A designed antibody Fv against a DUF3572 domain protein

The target is a DUF3572 domain-containing protein from Paracoccaceae, possibly a single domain of it: MAAAGRNSPTDFAEALALKALEFLSRRGDLLNVFLGSTGMSADDLRARLSDPEVLAAAMDFLMLDDRWVVDFATEAGINPEKILAVRRQLPGGDLPHWT

The starting Fv, numbered sequentially along its heavy (H:) and light (L:) chains, is: VH: QVQLQQSDAELVKPGASVKISCKASGYLFTVYDLHWAKQKPEQGLEWIGYIDPATGSTKYNEKFKGKATLTADKSSSTAYMQLNSLTSEDSAVYFCKRSVRPHWGQGTTLTVSS VL: DIQMTQSPASLSVSVGETVTITCRASENINDRLAWYQQKQGKSPQLLVYAASLRADGVPSRFSGSGSGTQYSLKINSLQSEDFGSYYCQHLNSWPVTFGGGTRLEIK

Structure prediction before any mutation:
Amino acid sequence: MAAAGRNSPTDFAEALALKALEFLSRRGDLLNVFLGSTGMSADDLRARLSDPEVLAAAMDFLMLDDRWVVDFATEAGINPEKILAVRRQLPGGDLPHWT
Amino acid sequence: QVQLQQSDAELVKPGASVKISCKASGYLFTVYDLHWAKQKPEQGLEWIGYIDPATGSTKYNEKFKGKATLTADKSSSTAYMQLNSLTSEDSAVYFCKRSVRPHWGQGTTLTVSS
Amino acid sequence: DIQMTQSPASLSVSVGETVTITCRASENINDRLAWYQQKQGKSPQLLVYAASLRADGVPSRFSGSGSGTQYSLKINSLQSEDFGSYYCQHLNSWPVTFGGGTRLEIK
């Protein structure tokens, strides 16, 4: 991944999404469910840590439970109200998330 | 338990406006978009739009621009849809719905009668 | 807008029978399709998302399939609680749109 647009909202969103992956990795049960839901192996994930599509998927997974969102936001030092706007900056953020 | 509790049925005259509410409980209101949909008898569902409750930002189906206005009040965890210039075509059941792992409100029946 | 054409509009069937409901999209929707069940007087309930994935708590007798523009919901060994209306919906782009519905009635 190229490091273009360093002060952009997209750069902030990708950095936060990587922290979300780190949050999930420390919760082994959640990490395994995430990998299963995306069809990735642990090796696939390690190879794709800079892939914006993977980062978007991590945020989607985090948002399945607002309690996980709150816990993550506390660890990351952000207001959980910001999470939805962050998701919008990642690939597919403009697509319907109806389900 | 996640719940979306909608306001009671409305009977109104043509030309009036109505404001339907959707009160959320059991989850953090500002984490998920809240959608609205219309269902007329013997017809399918139509998507009206959504609101981001954290920012107030909205997206509308073009068919409902000018007809519907979506707002949200974070302090009361309540979303609102105002419908203007009502006609008999607006008679329907209206639902609110949370975006992710969806929960639906129970529906609010609007009857526009002359 | 993407049009969703759902068929049949209604079915009259008996408990234990197998039912297939179809939806055709006016363009490729990339498996971004959901199926809902709606009982009389109630809100819709999600059955299937991503064309083939069952929502939590949905019995295995419900299955979704298809790709591109053609999708199906199959209900094996119909139960009495399965009667009601069914809708497909695409989630490929805005606006999301619904099929016209299928009313499933007891024969």
């Amino acid at each position: 991944m190229a490091a273009a647009g360093r002060n952009s909202p997209t750069d902030f969103a990708e950095a936060l999404a990587l922290k979300a992956l780190e949050f999930l990795s420390r919760r082994g049960d959640l990490l395994n469910v995430f990998l299963g839901s995306t069809g990735m192996s642990a090796d696939d994930l390690r190879a794709r840590l800079s892939d914006p599509e993977v980062l978007a998927a991590a945020m989607d997974f985090l948002m399945l439970d607002d309690r996980w969102v709150v816990d993550f936001a506390t660890e990351a030092g952000i207001n959980p109200e910001k999470i939805l706007a962050v998701r919008r900056q990642l690939p597919g953020g403009d697509l319907p998330h109806w389900t | 338990q996640v719940q979306l509790q909608q306001s009671d049925a409305e009977l109104v005259k043509p030309g009036a406006s109505v404001k339907i509410s959707c009160k959320a409980s059991g989850y953090l209101f500002t984490v998920y978009d809240l959608h609205w949909a219309k269902q007329k008898p013997e017809q399918g569902l139509e998507w009206i739009g959504y609101i981001d409750p954290a920012t107030g930002s909205t997206k509308y189906n073009e068919k409902f621009k000018g007809k519907a206005t979506l707002t949200a009040d974070k302090s009361s965890s309540t979303a609102y849809m105002q419908l203007n210039s009502l006609t008999s075509e607006d008679s329907a059941v209206y639902f609110c719905k949370r975006s992710v792992r969806p929960h639906w409100g129970q529906g609010t029946t609007l009857t526009v009668s002359s | 807008d993407i049009q969703m054409t759902q068929s049949p509009a209604s079915l009259s069937v008996s408990v234990g029978e197998t039912v297939t409901i179809t939806c055709r999209a006016s363009e490729n929707i990339n498996d971004r399709l959901a199926w809902y069940q709606q009982k009389q007087g109630k809100s819709p309930q999600l059955l299937v998302y991503a064309a083939s994935l069952r929502a939590d708590g949905v019995p295995s007798r419900f299955s979704g399939s298809g790709s591109g523009t053609q999708y199906s919901l199959k209900i094996n060994s119909l139960q009495s609680e399965d009667f009601g209306s069914y809708y497909c919906q695409h989630l490929n782009s805005w606006p999301v749109t619904f099929g016209g519905g299928t009313r499933l009635e007891i024969k």

All structures and effects on binding described here are inferred by computation, and none has been observed experimentally.

1. The first variant changes H:Tyr27 to Asn and H:Val100 to Ser. The tyrosine grazes target Asp66, and the valine, in CDR-H3, rests against target Leu64. The variant ranks worse than the starting design, which remains the incumbent. H:Ser100 makes a main-chain hydrogen bond with target His97 but gives up the Leu64 contact, while H:Leu28 and H:Tyr32 lose hydrogen bonds to target Asp66. Either loss could be responsible.

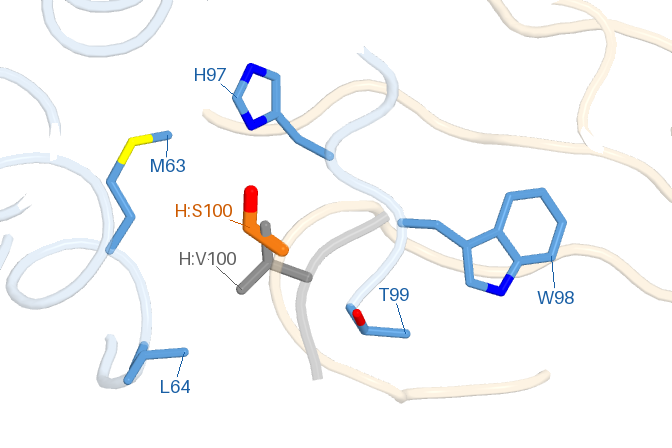
H:Val100 to Ser near target Leu64 and His97, with the old side chain in gray, the new one in orange and target residues in blue. Throughout, dashed lines are the polar contacts of just the one model drawn; the discussion ignores those that don't recur across predictions.

2. In CDR-L3, L:Leu91 goes to Ser and L:Trp94 to Leu. The leucine lies against target Pro96 and Trp98, while the tryptophan covers target Leu95 and Pro96 and hydrogen-bonds to the backbone of Asp94. The pair is predicted to diminish binding sharply. No reliable bound arrangement emerges, perhaps because shrinking both side chains removes too much support for the target's C-terminal tail.

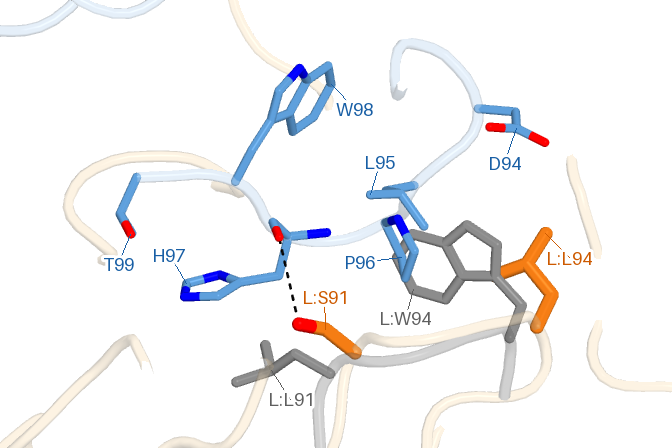
L:Leu91 to Ser and L:Trp94 to Leu beside target residues Asp94 to Thr99.

3. This variant takes L:Gln89, which contacts target Trp98, to Tyr, and L:Asn92, at the fringe of target Leu95 and Pro96, to Met. It ranks far worse. The new residues touch the same partners as the old, so the contacts do not explain the drop, although a tyrosine may crowd the space around Trp98.

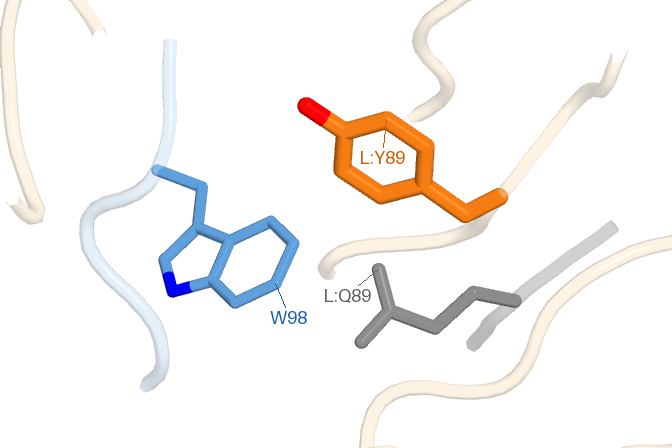
L:Gln89 to Tyr next to target Trp98.

4. The substitutions are L:Arg32 to His, in CDR-L1, and L:Asn92 to Trp. Both original residues brush target Leu95, and the asparagine also brushes Pro96. The change is predicted to be very harmful, and the complex cannot be modelled with confidence. Such faint contacts offer little explanation, but both variants that enlarge L:Asn92 fare badly, so bulk there may disturb the loop.

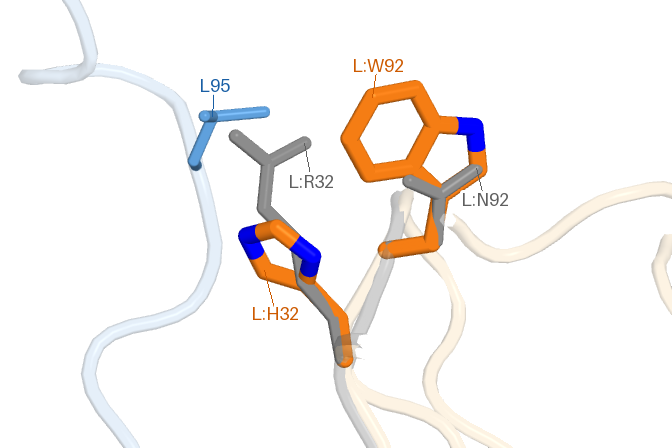
L:Arg32 to His and L:Asn92 to Trp near target Leu95, with the variant laid onto the earlier design's pose.

5. Four substitutions come together: H:Leu28 to Thr, H:Val100 to Tyr, L:Leu91 to Glu and L:Trp94 to Tyr. H:Leu28 touches target Asp66 and Pro80, H:Val100 touches Leu64, and the light-chain pair holds the tail between Asp94 and Trp98. The set is predicted to boost binding and becomes the incumbent. H:Tyr100 hydrogen-bonds to target Asp60, lies against Met63 and His97, and pairs its backbone with that of His97. L:Glu91 keeps the leucine's contacts and adds hydrogen bonds to Thr99 and to the backbone of Trp98 and Thr99. H:Thr28 adds a hydrogen bond to Asp66, while L:Tyr94 retains only Pro96. The gain plausibly comes from fastening the tail alongside the helical body of the target, though no single substitution can be credited.

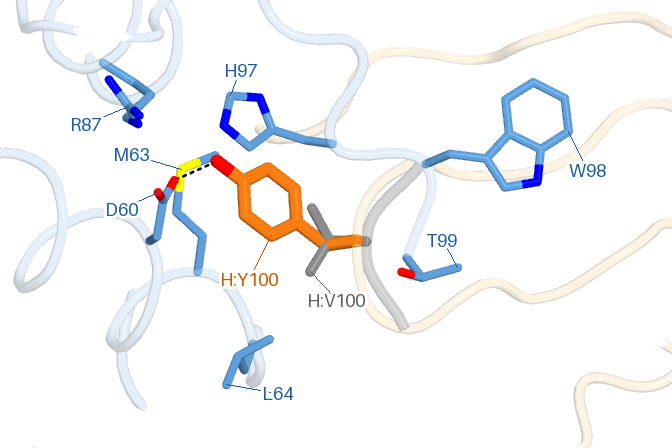
H:Val100 to Tyr among target Asp60, Met63, Leu64 and His97.

6. Here H:Asp52 goes to Val and H:Ser99 to Thr. The aspartate, in CDR-H2, forms a salt bridge with target Arg88, and the serine skims target His97 and Trp98. The pair is predicted to be harmless but no better, and is not kept. H:Val52 hardly reaches Arg88, while H:Thr99 settles against His97. The lost salt bridge may be dispensable because H:Asp33 pairs with the same arginine.

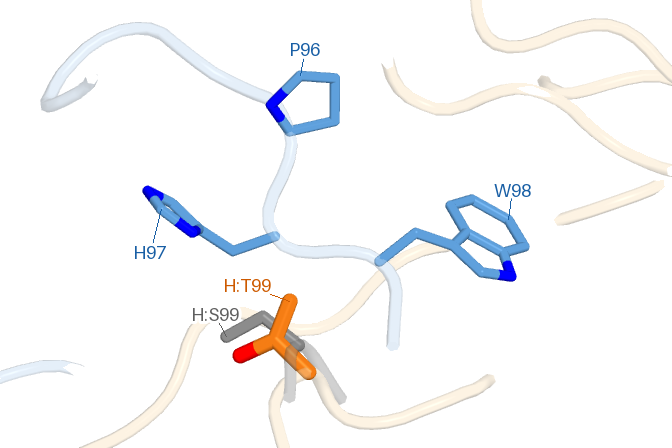
H:Ser99 to Thr beside target Pro96, His97 and Trp98.

7. The next variant changes H:Tyr100 to Gly and L:Glu91 to Gln. The tyrosine spans target Asp60, Met63 and His97, and the glutamate hydrogen-bonds to target Trp98 and Thr99. Predicted binding is greatly diminished. Glycine leaves only glancing contacts, and of the glutamate's hydrogen bonds glutamine keeps just the one to the Thr99 backbone. Two anchors on the tail are thus loosened at once, which probably outweighs the few contacts gained nearby.

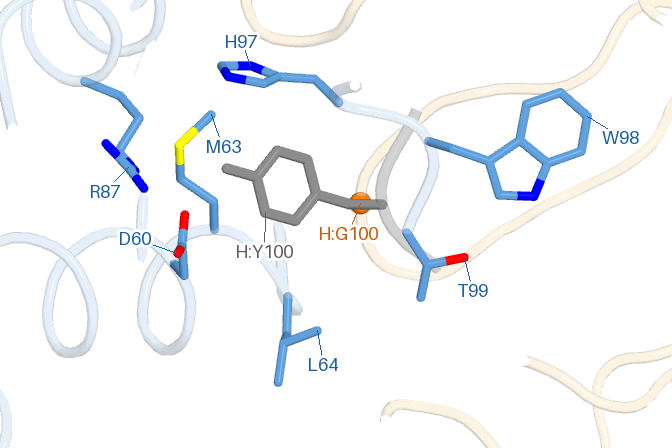
H:Tyr100 to Gly near target Asp60, Met63 and His97.

8. H:Thr28, hydrogen-bonded to target Asp66, goes to Ile, and H:Pro102, which touches target Thr99, goes to Trp. The variant ranks level with the incumbent, which stays. H:Ile28 trades the hydrogen bonds for nonpolar contact with target Val70 and Pro80, and H:Trp102 finds no lasting partner. Position 28 of CDR-H1 appears able to use either the polar or the hydrophobic side of its surroundings.

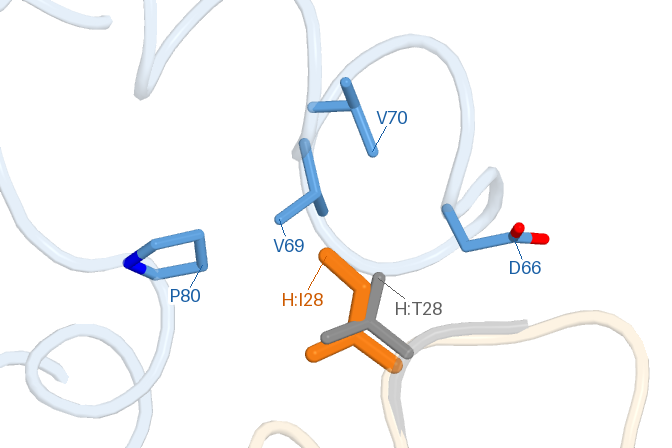
H:Thr28 to Ile among target Asp66, Val69, Val70 and Pro80.

9. Two residues that form salt bridges with target Arg88 change together, H:Asp33 to Glu and H:Asp52 to Val. The combination is predicted to be helpful and is carried forward. H:Glu33 keeps its salt bridge, H:Val52 lies against target Leu84, and H:Tyr50 gains a hydrogen bond to Arg88. One longer carboxylate may serve the arginine well enough to free position 52 for the neighboring hydrophobic surface. The same valine brought no gain in variant 6, which points toward the glutamate or the pairing, though neither is tested alone.

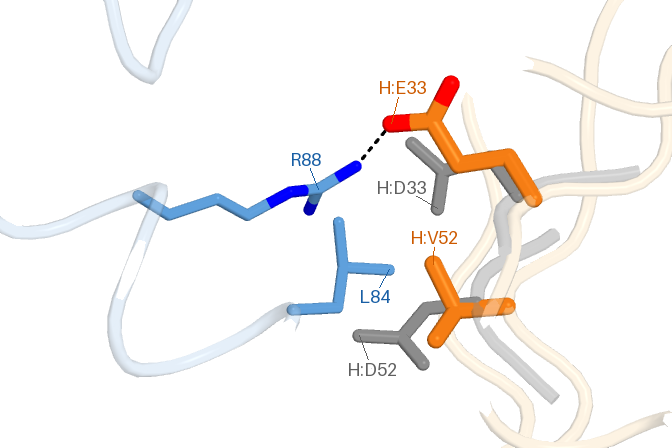
H:Asp33 to Glu and H:Asp52 to Val facing target Leu84 and Arg88.

10. The substitutions are H:Thr28 to Pro, H:Tyr100 to Gly, H:Arg101 to Val and H:Pro102 to Ala. In the incumbent these residues meet, respectively, target Asp66, the Asp60–Met63–His97 group, Leu64 and, faintly, Trp98. The result ranks far worse. H:Pro28 touches Asp66 and Val70 without hydrogen bonding, H:Gly100 makes only main-chain bonds to His97 and Trp98, and H:Val101 no longer reaches Leu64. CDR-H3 thereby loses much of its hold on the target helix, a likely cost that resembles the one in variant 7.

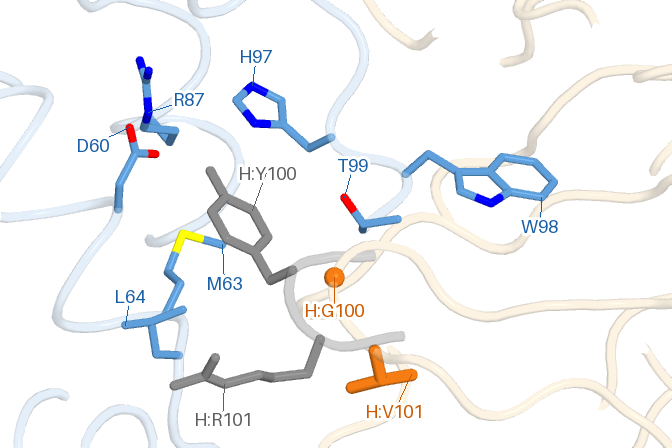
H:Tyr100 to Gly and H:Arg101 to Val near target Asp60, Met63, Leu64 and His97.

11. This variant combines H:Tyr27 to Asn, H:Thr30 to Lys, H:Arg98 to Gly and H:Tyr100 to Phe. H:Tyr27 rests on target Asp66, H:Thr30 skims Glu81, H:Arg98 lightly touches Met63, Leu64, Asp66 and Trp98, and H:Tyr100 hydrogen-bonds to Asp60. Together they are predicted to be severely harmful. H:Lys30 reaches Glu81, but H:Asn27 leaves Asp66, H:Gly98 holds nothing, and H:Phe100 lacks the hydroxyl for Asp60. As in variant 1, which also carries H:Asn27, H:Tyr32 loses its bond to the Asp66 backbone, suggesting that H:Tyr27 helps position CDR-H1.

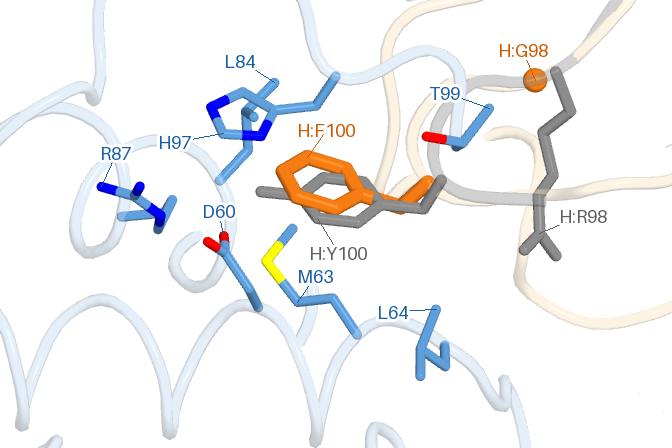
H:Tyr100 to Phe and H:Arg98 to Gly near target Asp60, Met63, Leu64 and His97.

12. H:Val52, in contact with target Leu84, goes to Ile, and H:Pro102, which only grazes target Trp98, goes to Asp. This variant ranks better and takes over as the incumbent. H:Ile52 touches both Leu84 and Arg88, and L:Tyr36 replaces H:His35 as a hydrogen-bond partner of Trp98. The extra carbon of isoleucine plausibly fills the space against the helix more fully. H:Asp102 has no stable target contact, but an indirect contribution cannot be excluded.

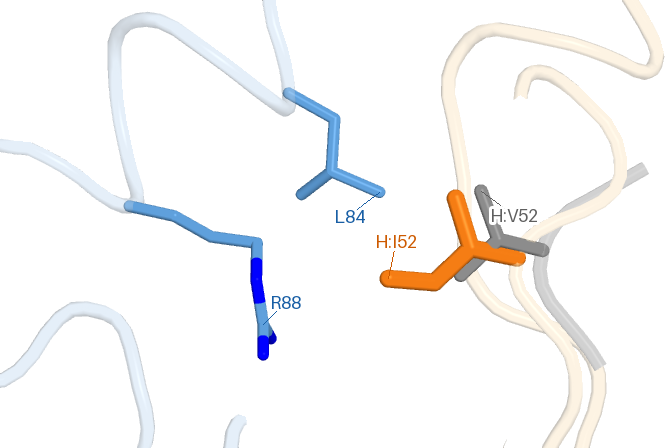
H:Val52 to Ile against target Leu84 and Arg88.

13. The heavy chain receives H:Thr30 to Arg, H:Tyr32 to Thr, H:His35 to Tyr and H:Ile52 to Ala. The threonine touches target Glu81, the histidine Trp98, and the isoleucine Leu84 and Arg88, while the tyrosine lies on Met63 and Asp66 and hydrogen-bonds to their backbone. The set is predicted to diminish binding markedly. H:Arg30 gains a salt bridge with Glu81 and H:Tyr35 a hydrogen bond to the His97 backbone, but H:Thr32 and H:Ala52 merely brush Leu84. The new polar contacts apparently cannot make up for two well-fitted side chains.

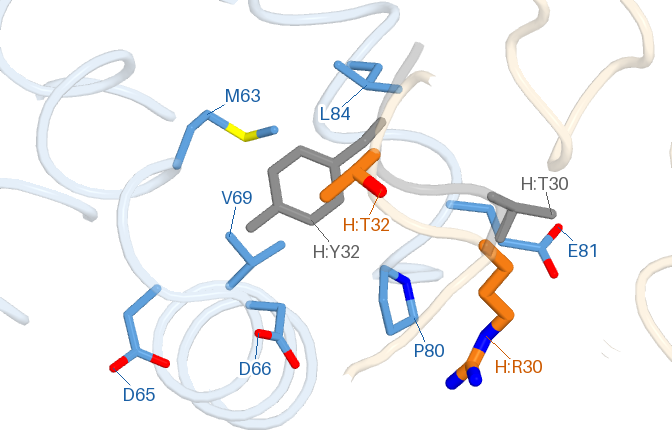
H:Tyr32 to Thr and H:Thr30 to Arg near target Met63, Asp66 and Glu81.

14. Two tyrosines are replaced, H:Tyr100 to Phe and L:Tyr94 to Ser. The first donates its hydroxyl to a bond with target Asp60, and the second covers target Leu95 and Pro96. The variant ranks worse. H:Phe100 preserves the ring contacts and adds Leu64 but cannot hydrogen-bond to Asp60, and L:Ser94 scarcely reaches Pro96. The cost may lie in the missing hydroxyl, the uncovered tail, or both.

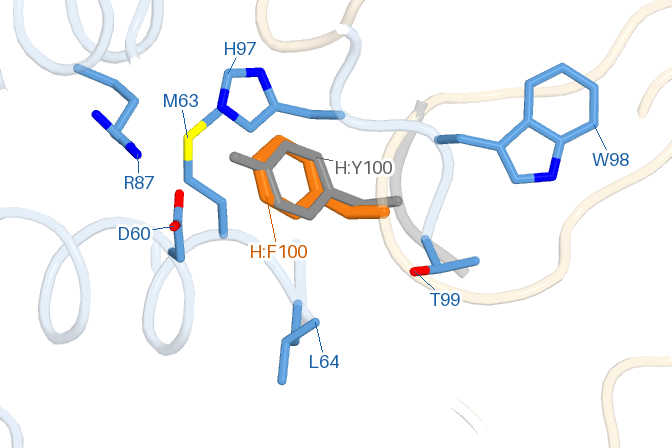
H:Tyr100 to Phe among target Asp60, Met63, Leu64 and His97.

15. H:Tyr100 to Phe now accompanies L:Glu91 to Asp, L:Tyr94 to Lys and L:Val96 to Tyr. The heavy-chain tyrosine bonds to target Asp60, and the three CDR-L3 residues line the tail from Leu95 to Thr99. A large loss of binding is predicted. The Asp60 bond disappears, and L:Asp91, apparently too short, makes none of the glutamate's hydrogen bonds. L:Lys94 bonds to the backbone of target Asp94 but no longer covers Leu95 and Pro96, while L:Tyr96 keeps the valine's partners. The steeper fall than in variant 14 suggests that the light-chain changes matter.

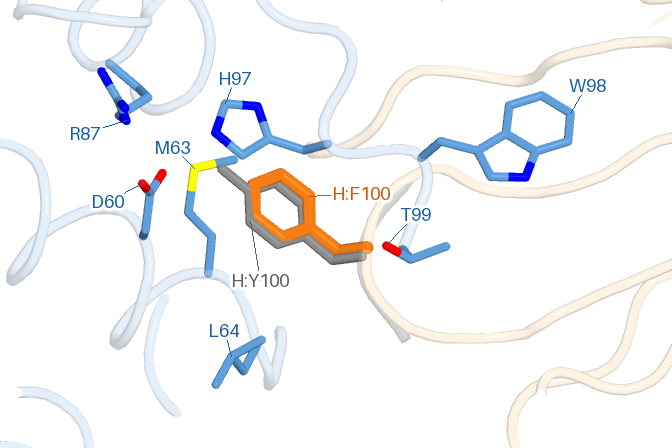
H:Tyr100 to Phe near target Asp60, Met63 and His97.

16. Two light-chain residues are shortened, L:Ala34 to Gly and L:Gln89 to Asn. The alanine just reaches target Thr99, and the glutamine lies against target Trp98. Predicted binding is essentially unchanged, and the incumbent stands. Both contacts fade, as does that of L:Tyr49 with Thr99. Taken with variant 3, this hints that position 89 tolerates less bulk more readily than more.

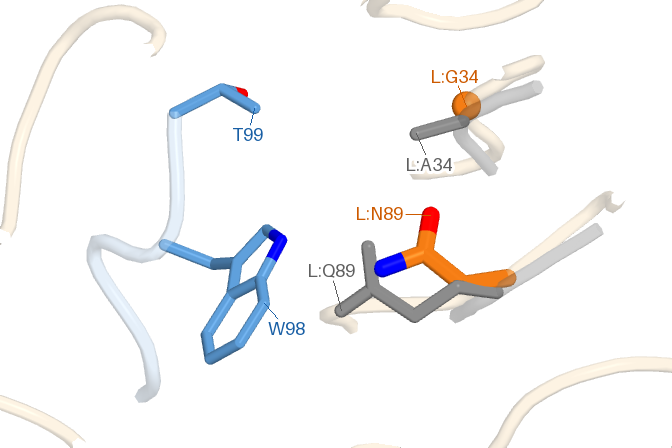
L:Gln89 to Asn and L:Ala34 to Gly near target Trp98 and Thr99.

17. L:Ser93, at the edge of target Pro96, goes to Lys, and L:Tyr94, on target Leu95 and Pro96, returns to Trp. The pair is predicted to be harmless, with no gain, and is not adopted. L:Lys93 stays peripheral, while L:Trp94 covers the same two residues and restores the hydrogen bond to the backbone of target Asp94. Either aromatic ring seems sufficient here.

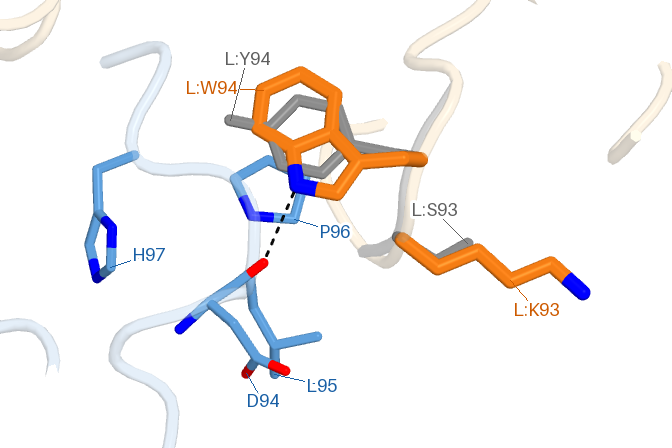
L:Tyr94 to Trp and L:Ser93 to Lys beside target Asp94, Leu95 and Pro96.

18. The substitutions are H:Tyr32 to Glu and L:Tyr94 to Gly, at residues that engage target Met63 and Asp66, and target Leu95 and Pro96, respectively. The variant ranks far worse. H:Glu32 still touches Met63 but loses the backbone hydrogen bonds and brings a negative charge close to Asp66, from which H:Tyr27 and H:Thr28 also disengage. L:Gly94 leaves Pro96 nearly bare. Charge repulsion and the loss of two rings are the likely causes.

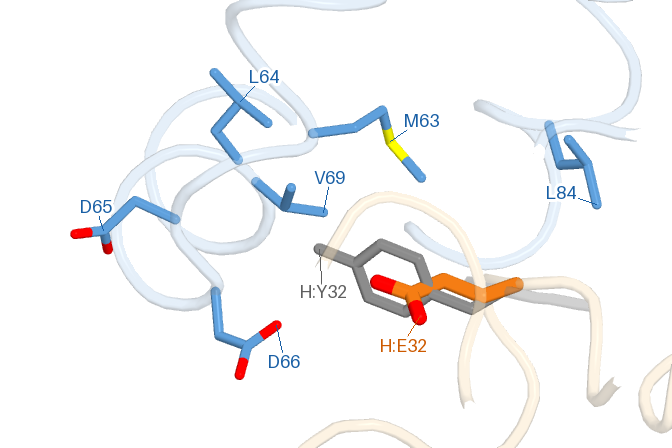
H:Tyr32 to Glu near target Met63, Asp65 and Asp66.

The best design overall is variant 12, which accumulates the substitutions of variants 5, 9 and 12. It ranks far better than the starting Fv, and its interface is predicted with confidence. Its sequence is: VH: QVQLQQSDAELVKPGASVKISCKASGYTFTVYELHWAKQKPEQGLEWIGYIIPATGSTKYNEKFKGKATLTADKSSSTAYMQLNSLTSEDSAVYFCKRSYRDHWGQGTTLTVSS VL: DIQMTQSPASLSVSVGETVTITCRASENINDRLAWYQQKQGKSPQLLVYAASLRADGVPSRFSGSGSGTQYSLKINSLQSEDFGSYYCQHENSYPVTFGGGTRLEIK

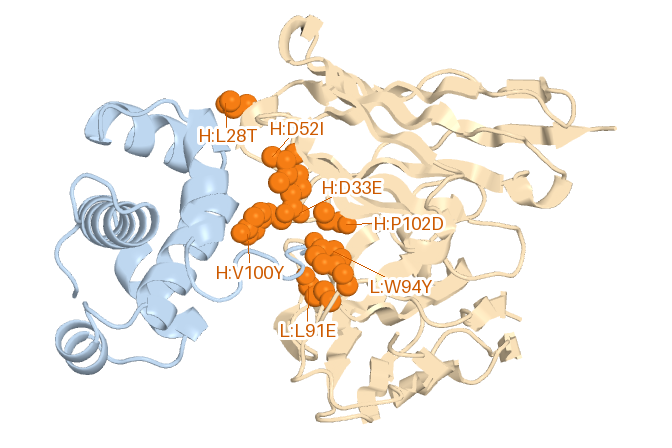
The whole final complex, with the target in pale blue, the binder in pale orange and the side chains that differ from the start as orange spheres.

The predictions favor a binder that clasps the target's C-terminal tail while gripping the adjacent helices. Target Trp98 sits between the two chains, surrounded by H:His35, H:Trp47, H:Lys97, H:Trp104, L:Tyr36, L:Gln89, L:Val96 and L:Phe98. Along the tail, the favored residues are a glutamate at L:91, long enough to hydrogen-bond to Trp98 and Thr99, and tyrosine or tryptophan at L:94 to cover Leu95 and Pro96. A tyrosine at H:100 links tail to helix, with its ring on Met63 and His97 and its hydroxyl on Asp60, supported by H:Arg101 on Leu64.

On the helical surface, the models favor tyrosines at H:27 and H:32 around target Asp66, an acid at H:33 for Arg88, and a branched hydrophobic residue at H:52 for Leu84, with glutamate and isoleucine in the best design. H:28 accepts threonine or isoleucine, and H:102 appears permissive. They disfavor small side chains at H:32, H:100 and L:94, an acid at H:32 beside Asp66, replacement of L:Glu91 by aspartate or glutamine, and added bulk at L:89 or L:92. Because every variant carries several substitutions, each of these preferences is an inference from combined changes.